# Mutating a minibinder against a Bacteroidota helix-turn-helix regulator

The target is a helix-turn-helix transcriptional regulator from Bacteroidota.

Target sequence: MNLGETIKLLRKRNGLNQSQLAELCEITVTYLSLIENGKKEPTLSLLKTIANSLQVPLPILLFSALTEEDIPESRKELFSVIKPSIDSMLHNLIDDNVDSKS

Starting binder sequence: SSSEEILRRALEKLARIMPELKDLMREIFISFVRRINDDDDDDDDSDDDDDESDEEMEEEYMRELDRVLAENSEIFARNVLRQLLKRLKS

In silico complex, binder last:
């Protein structure tokens, strides 16, 4: 699971630097940096706060962080079929949050 | 015909996609929560009961998933069917 990389990507897509997201989540920039670099796992409560701050539903955030290594062999076809649709949904959510001009 | 069979198979797979996705996402949540609980501290988290049981947090997570899928159900189904058809045709 690439949770930290996914948070970093979504933060950047939301136009936020680490200080801004850390402030929204009421954590230190250092702690957020450790999370984004995969050196610290957030608590579930913090992860929910991060998802809210990035305006992405928590289930979508977790799905986006999955890698093939996380997926049981019996479900890999399901994952490969679903992932493009979830990725598209995530892009739409972020575009709305950034408040596209049109 | 071959095209008709491909479509029939794709529609059969589509009908199972939602329950299978929900099962997968529940399993992912359970595994994630278990991992973060094991990572630091284990037995002495009687204080950590900030009141939501694991079952309540799981159900809230699943309700949020249901909401997102329902709000996007038509687009999601169309995109998934397109992917299924591509994979069955190739």
């Amino acid at each position: 699971m690439n949770l930290g990389e996914t948070i970093k990507l979504l933060r950047k897509r939301n136009g936020l630097n680490q200080s801004q997201l850390a402030e929204l989540c009421e954590i230190t920039v250092t702690y957020l940096s450790l999370i984004e670099n995969g050196k610290k796992e957030p608590t579930l409560s913090l992860l929910k706060t991060i998802a809210n701050s990035l305006q992405v539903p928590l289930p979508i955030l977790l799905f986006s962080a999955l890698t093939e290594e996380d997926i049981p062999e019996s479900r890999k076809e399901l994952f490969s079929v679903i992932k493009p649709s979830i990725d598209s949904m995530l892009h739409n959510l972020i575009d709305d949050n950034v408040d596209s001009k049109s | 015909s071959s095209s008709e069979e491909i479509l029939r198979r794709a529609l059969e797979k589509l009908a199972r996609i939602m329950p299978e996705l929900k099962d997968l996402m529940r399993e992912i949540f359970i595994s994630f929560v278990r991992r973060i609980n094991d990572d630091d501290d284990d037995d002495d988290d009687s204080d950590d009961d900030d009141d939501e049981s694991d079952e309540e947090m799981e159900e809230e997570y699943m309700r949020e998933l249901d909401r997102v899928l329902a709000e996007n159900s038509e687009i999601f189904a169309r995109n998934v069917l397109r992917q299924l058809l591509k994979r069955l045709k190739s």

All structures and outcomes here come from comparing predicted interfaces, and none is measured.

## The hydrophobic faces of the binder's helices

Q: The first candidate is L84I. Binder Leu84, in the second helix, rests against the target's Val81. What does its isomer do there?

A: Predicted binding is about the same, so the starting design stays. Ile84 only grazes Val81, and binder Arg87 loses its contact and backbone hydrogen bond with the target's Ser80. Neither loss seems to matter much.

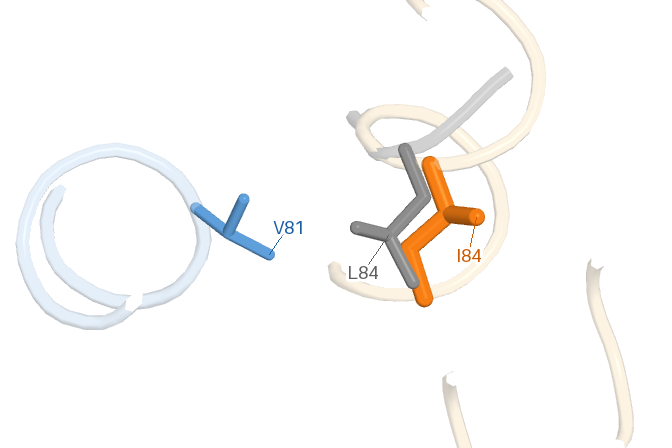
L84I beside the target's Val81, with the old side chain gray, the new one orange and target residues blue. Here and below, any dashes link polar atoms that lie close in one sampled model; the discussion ignores those that don't recur across predictions.

Q: Binder Tyr61, also in the second helix, covers the target's Leu58, Pro59 and Leu62. How does Y61L fare?

A: This candidate is expected to be a weaker binder and is dropped. Leu61 reaches Leu58 and Pro59 but not Leu62. Leucine probably covers this nonpolar patch less well than a broad, flat ring.

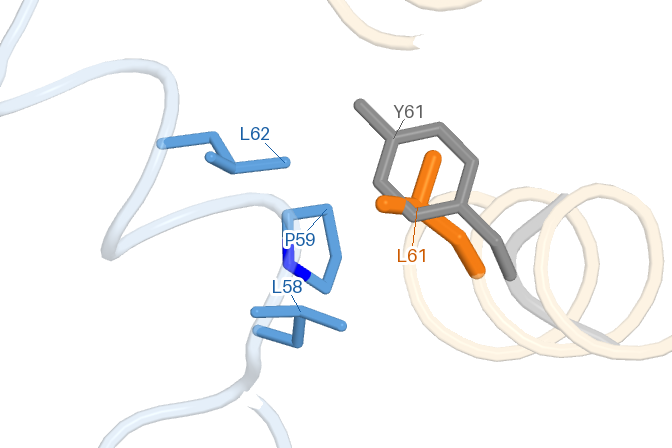
Y61L with the target's Leu58, Pro59 and Leu62.

Q: In the first helix, binder Ile28 touches the target's Leu66. What happens when I28V removes a carbon?

A: The prediction hardly moves, and Ile28 stays. Valine still meets Leu66, so the extra carbon appears dispensable. Binder Arg87 again lets go of the target's Ser80.

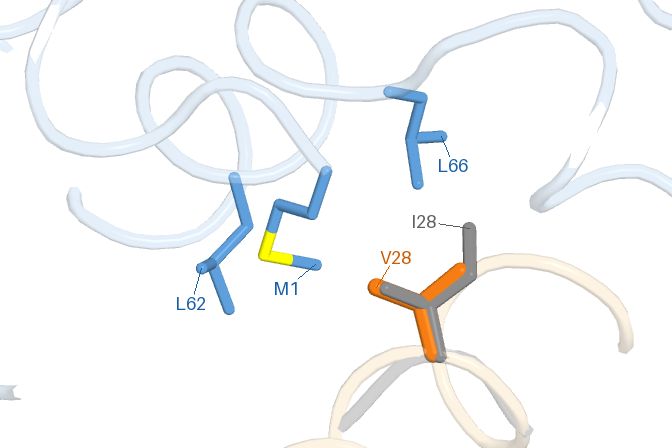
I28V with the target's Met1, Leu62 and Leu66.

## Around the target's Arg75, Leu78 and Ser85

Q: What about L24F+V80T+R87L? Binder Leu24 lies against the target's Arg75 and Leu78, binder Val80 skims its Val81 and Ser85, and binder Arg87 touches its Ser80 and Val81, hydrogen-bonding to the Ser80 backbone.

A: The result is expected to be a stronger binder and becomes the best design so far. Phe24 adds the target's Leu66 and Ile71 to the old contacts, Thr80 hydrogen-bonds to Ser85, and Leu87 moves to the target's Glu77. Binder Ile28 and Phe32 also reach the target's Leu62. A larger buried ring and a hydroxyl paired with a serine are both plausible gains, but the mutations come together, so none can take the credit alone.

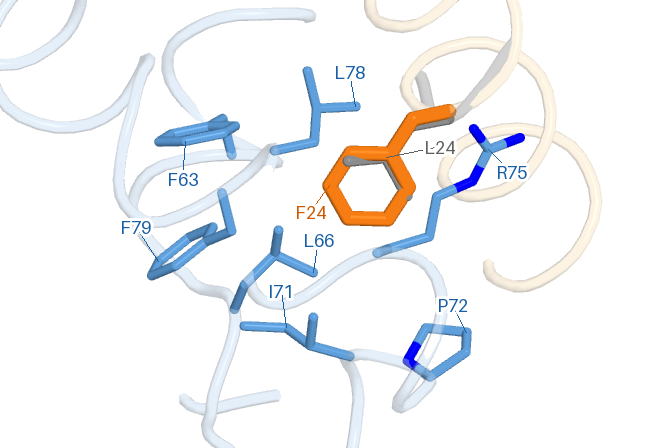
L24F among the target's Leu66, Ile71, Arg75, Leu78 and their neighbors.

Q: Binder Phe76 touches the target's Ile82, Ser85 and Met89, binder Asn79 its Ser85, and binder Leu87 its Glu77. What does F76M+N79E+L87F do?

A: No real change in binding is predicted, and the mutations are left behind. Met76 meets the target's Ser85, Ile86 and Met89, while Glu79 and Phe87 keep their predecessors' partners. These positions may be tolerant, though opposing effects could also cancel.

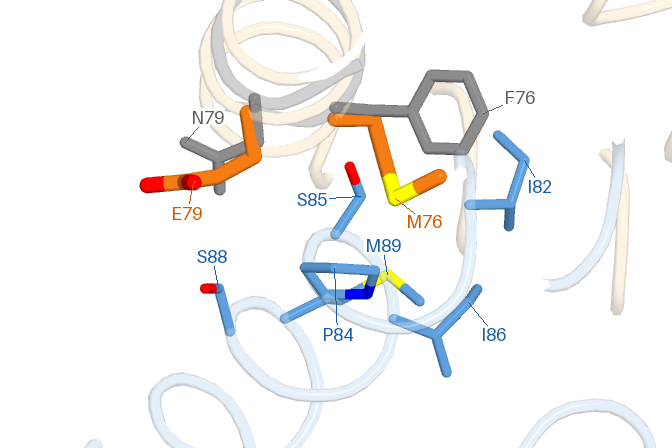
F76M+N79E near the target's Ile82, Ser85, Ile86 and Met89.

Q: Next comes F24Y+F32L+T80H. Binder Phe24 sits among the target's Leu66, Ile71, Arg75 and Leu78, binder Phe32 covers its Leu3, Leu44, Leu47 and Leu62, and binder Thr80 hydrogen-bonds to its Ser85. What follows?

A: A far weaker binder is expected, and the candidate is discarded. Tyr24 loses Ile71, Leu32 loses Leu3, and His80 trades the Ser85 hydrogen bonds for contact with the target's Val81. Binder Gln83 and Leu84 lose contacts too. The cause could be a hydroxyl in oily surroundings, a missing ring, a bulky histidine, or a combination.

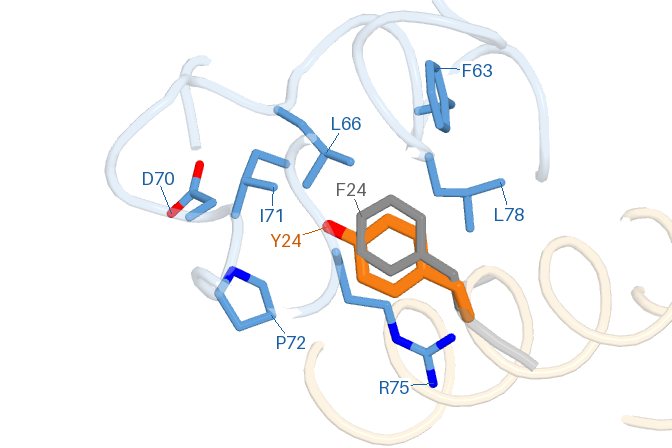
F24Y with the target's Leu66, Ile71, Arg75, Leu78 and nearby residues.

## The second helix and the connecting loop

Q: Binder Tyr61 still spans the target's Leu58, Pro59 and Leu62. What if Y61F takes away only its hydroxyl?

A: Binding is predicted to hold level, and tyrosine remains. Phe61 keeps the same partners. Set beside Y61L, this suggests that the ring matters and the hydroxyl does not.

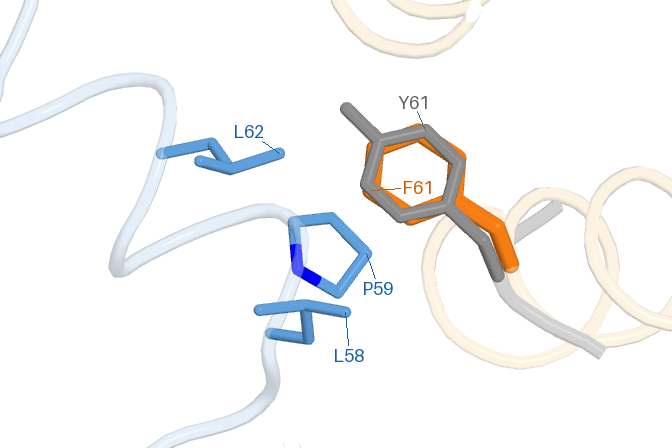
Y61F against the target's Leu58, Pro59 and Leu62.

Q: Binder Gln83 lies on the target's Val81 and Pro84. How does the shorter amide of Q83N compare?

A: It is expected to bind about equally well and is not adopted. Asn83 keeps those contacts and hydrogen-bonds to the target's Val81 backbone and Ser85, while binder Phe76 loses its backbone bond to Ser85. New hydrogen bonds need not be a net gain, since they may replace bonds to water or to other residues.

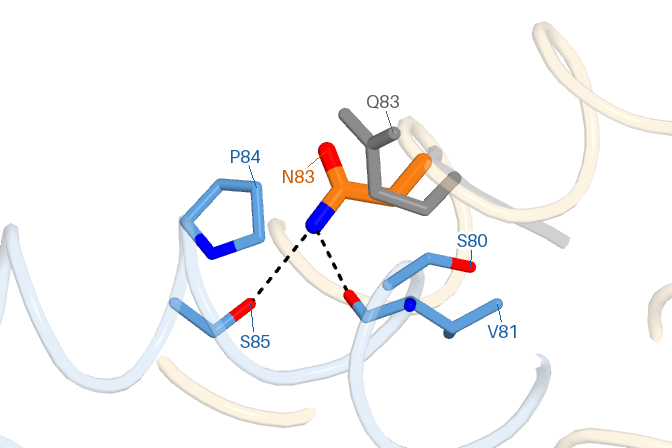
Q83N with the target's Ser80, Val81, Pro84 and Ser85.

Q: Binder Asp49 is in the acidic loop between the helices and has no lasting contact with the target. Does D49E matter?

A: Predicted binding is essentially unchanged, so Asp49 stays. Glu49 carries the same charge and likewise finds no partner.

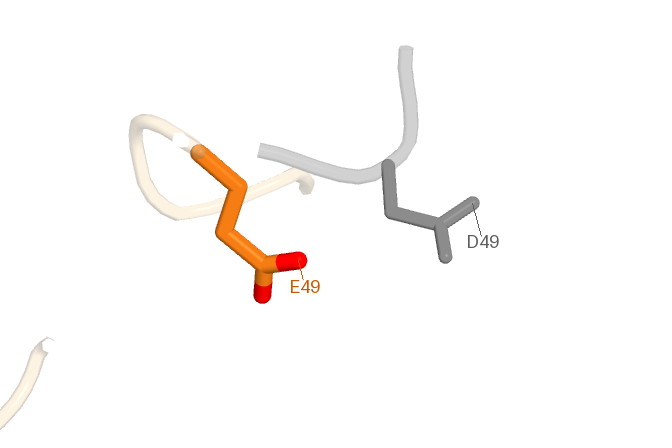
D49E, with the old binder laid onto the new pose and no target residue close enough to draw.

Q: Binder Phe76 contacts the target's Ile82, Ser85 and Met89, with a backbone hydrogen bond to Ser85. What does F76I do by itself?

A: The expected strength is about the same, and phenylalanine is retained. Ile76 keeps only Met89, while binder Thr80 gains contact with the target's Val81. The contacts do not explain why so much can go, but as with methionine, a ring seems optional here.

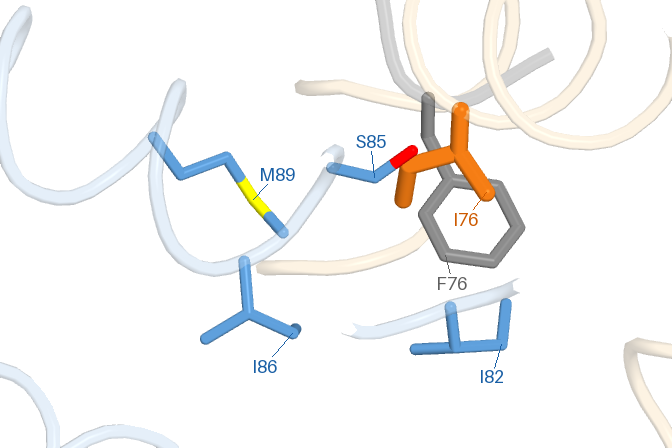
F76I near the target's Ile82, Ser85, Ile86 and Met89.

## Sites across both helices

Q: Consider F24V+V33I+Q83N. Binder Phe24 touches the target's Leu66, Ile71, Arg75 and Leu78, binder Val33 just brushes its Leu44, and binder Gln83 meets its Val81 and Pro84. What is the net effect?

A: We expect a weaker binder, so none of these goes forward. Val24 retains only Arg75, Ile33 settles against Leu44, and Asn83 forms the same hydrogen bonds as before. Because Q83N alone is neutral, the space left at position 24 is the likeliest cause, although V33I cannot be excluded.

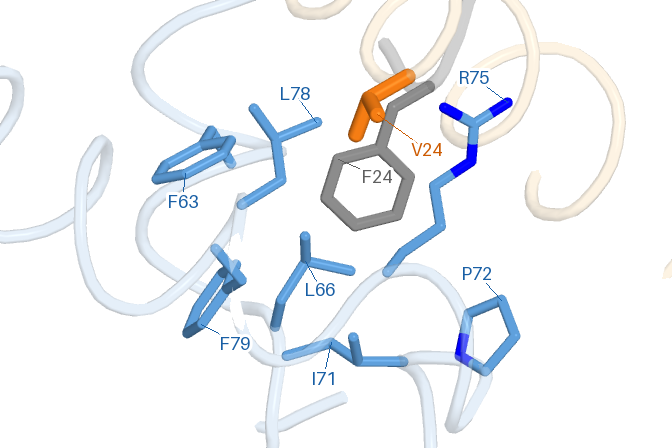
F24V with the target's Leu66, Ile71, Arg75, Leu78 and surrounding residues.

Q: What if Q83V makes binder Gln83, which touches the target's Val81 and Pro84, nonpolar?

A: The predicted binding is much the same, and Gln83 stays. Valine touches the same residues. With glutamine, asparagine and valine all comparable, this site appears to need no polar group.

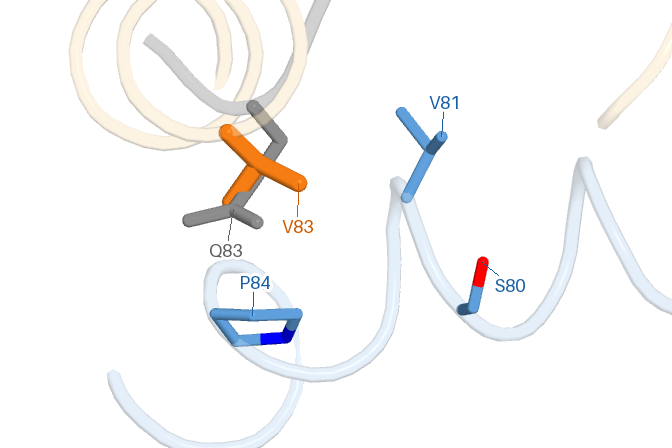
Q83V beside the target's Ser80, Val81 and Pro84.

Q: Binder Glu64 lies along the target's Pro57 and Pro59. What comes of reversing its charge with E64R?

A: The candidate is expected to be neither stronger nor weaker and is set aside. Arg64 keeps Pro59 but not Pro57, and binder Ile36 leaves the target's Thr43. Prolines are uncharged, so the carbon stretch of the side chain probably does the work.

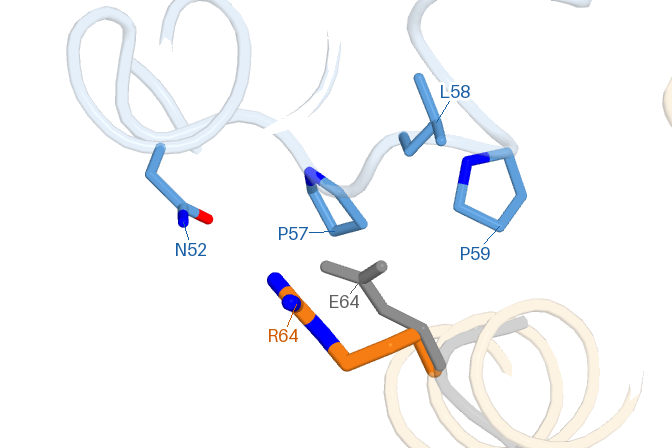
E64R with the target's Asn52, Pro57, Leu58 and Pro59.

Q: Binder Leu65 also touches the target's Pro59. How does L65Y turn out?

A: Predicted strength stays level, and leucine is kept. Tyr65 still meets only Pro59, so the ring apparently finds nothing more to cover. Contacts shift elsewhere, with binder Glu20 leaving the target's Leu78.

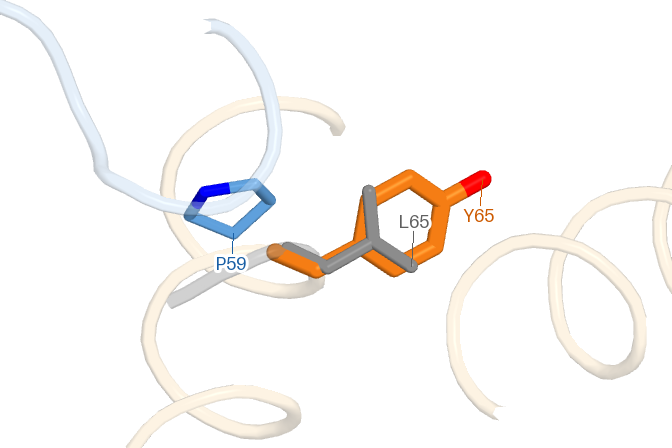
L65Y next to the target's Pro59.

Q: In the first helix, binder Met25 rests on the target's Pro59 and Phe63. What does M25F do?

A: It is expected to give a stronger binder, and this becomes the best design so far. Phe25 keeps both partners and reaches the target's Ile86. A broad, rigid ring probably fills this hydrophobic space better than flexible methionine. Binder Tyr61 loses the target's Leu62, so that particular contact is evidently not essential.

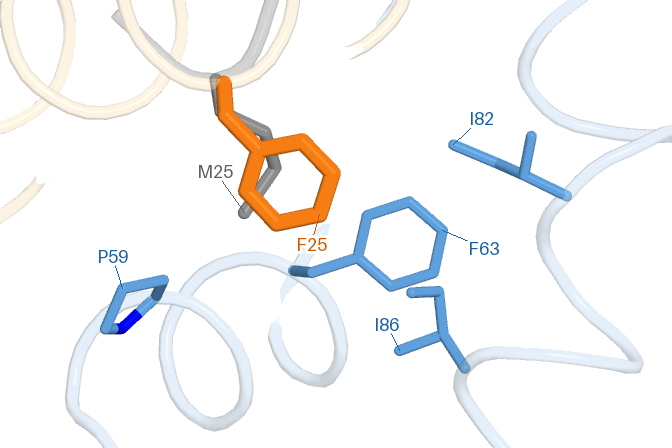
M25F among the target's Pro59, Phe63, Ile82 and Ile86.

## In and near the connecting loop

Q: Binder Asp54, early in the second helix, makes no persistent target contact. What is the effect of D54V?

A: Little difference in binding is predicted, and Asp54 remains. Val54 also stays clear of the target, so it has nothing there to bury itself against.

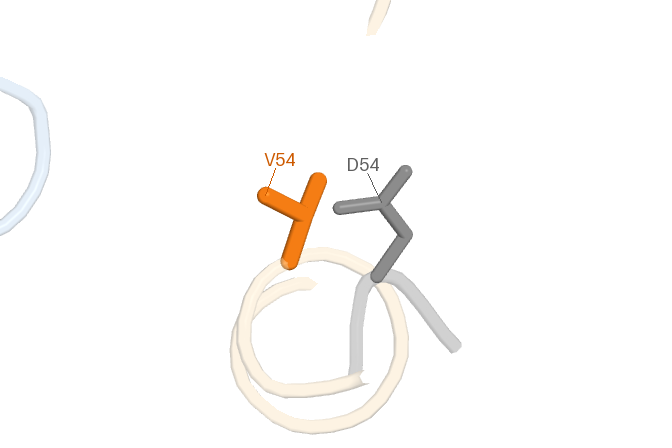
D54V, with no target residue close enough to draw.

Q: And S46Q, where binder Ser46 sits in the loop without a regular partner on the target?

A: An equally strong binder is expected, and the mutation is not kept. Even the longer glutamine makes no lasting contact.

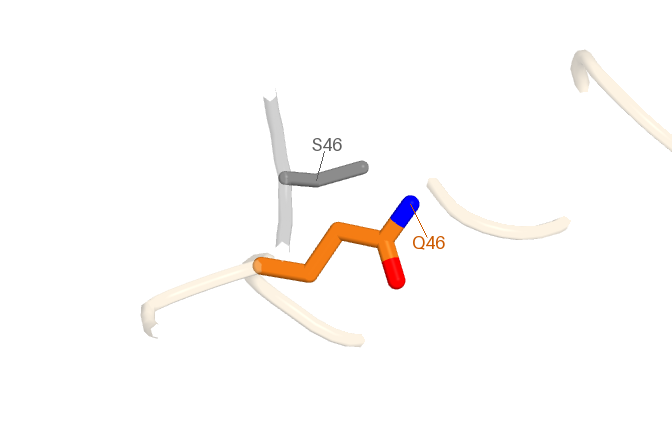
S46Q, with the old binder laid onto the new pose and no target residue near enough to show.

## Charged residues of the first helix

Q: Binder Glu20 leans on the target's Leu78. What happens with E20F?

A: This is expected to be a far weaker binder, and it is rejected. Phe20 only grazes the target's Arg75 and Leu78. Binder Phe25 shifts from the target's Ile86 to Ile82, and binder Leu69 loses the target's Met89. The ring may disturb how the helices sit, or the negative charge near Arg75 may be missed, but the contacts do not fully explain so large a drop.

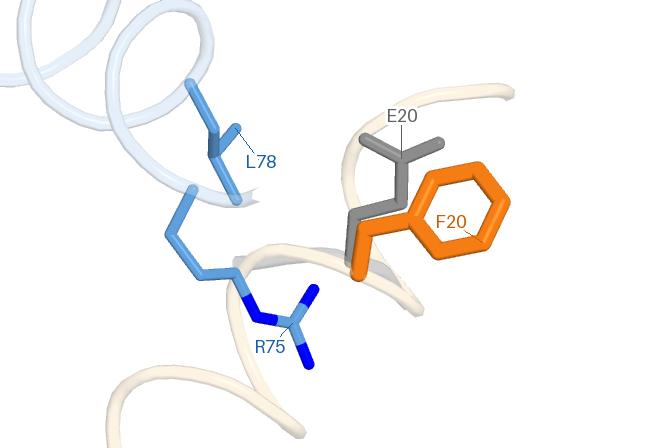
E20F with the target's Arg75 and Leu78.

Q: Binder Arg35 forms a salt bridge with the target's Glu41. What does R35A do?

A: Binding is predicted to be about the same, and Arg35 stays. Ala35 has no sustained target contact, so the bridge seems to add little, perhaps because water competes for both charges.

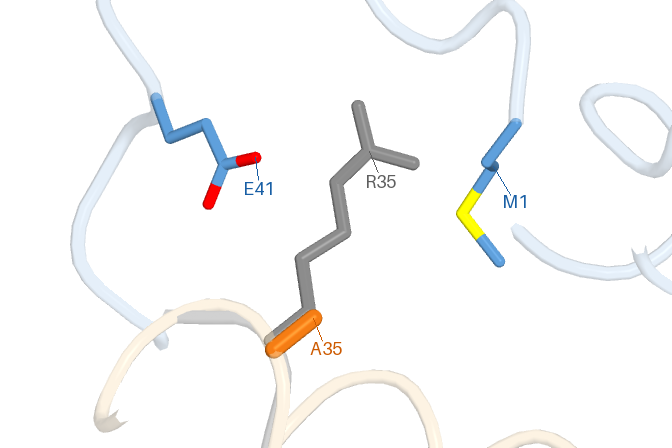
R35A near the target's Met1 and Glu41.

## The interface as a whole

The best design overall carries L24F+M25F+V80T+R87L. It is expected to be a stronger binder than the starting design, and its interface is predicted with confidence.

Final binder sequence: SSSEEILRRALEKLARIMPELKDFFREIFISFVRRINDDDDDDDDSDDDDDESDEEMEEEYMRELDRVLAENSEIFARNTLRQLLKLLKS

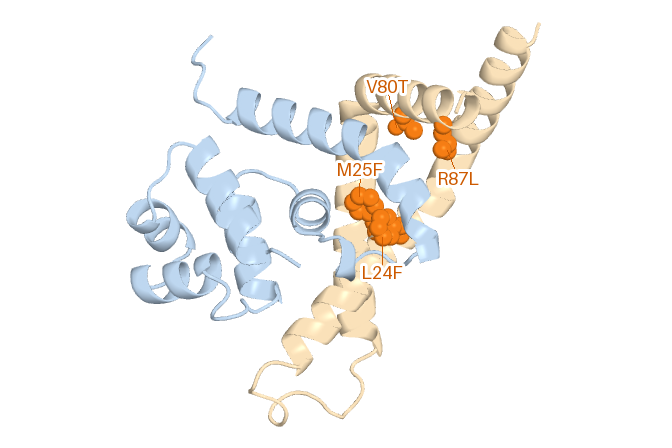
The whole final complex, with the target pale blue, the binder pale orange and side chains that differ from the start as orange spheres.

The predictions favor aromatic rings fitted to the target's hydrophobic patches. The clearest cases are binder Phe25, against the target's Pro59, Phe63 and Ile86, and tyrosine or phenylalanine at binder position 61, over its Leu58 and Pro59. They also favor binder Phe24, which ends up against the target's Arg75, Leu78 and Phe79, and binder Thr80, hydrogen-bonded to its Ser85. Binder Phe32, over the target's Leu3, Leu44, Leu47 and Leu62, looks worth keeping too. The evidence for positions 24, 32 and 80 comes only from combined mutations.

Binder positions 28, 65, 76 and 84 accept the other largely hydrophobic side chains tried, positions 64 and 83 tolerate changes in charge or polarity, and mutations in and near the loop make no predicted difference. The salt bridge from binder Arg35 appears dispensable, while those from binder Glu27 and Glu60 to the target's Arg75 and Lys48 are untested.

The predictions argue against leucine at binder position 61, phenylalanine in place of binder Glu20, and the combinations that put tyrosine or valine at position 24. They favor added bulk where it reaches more of the target's nonpolar surface, as at position 25.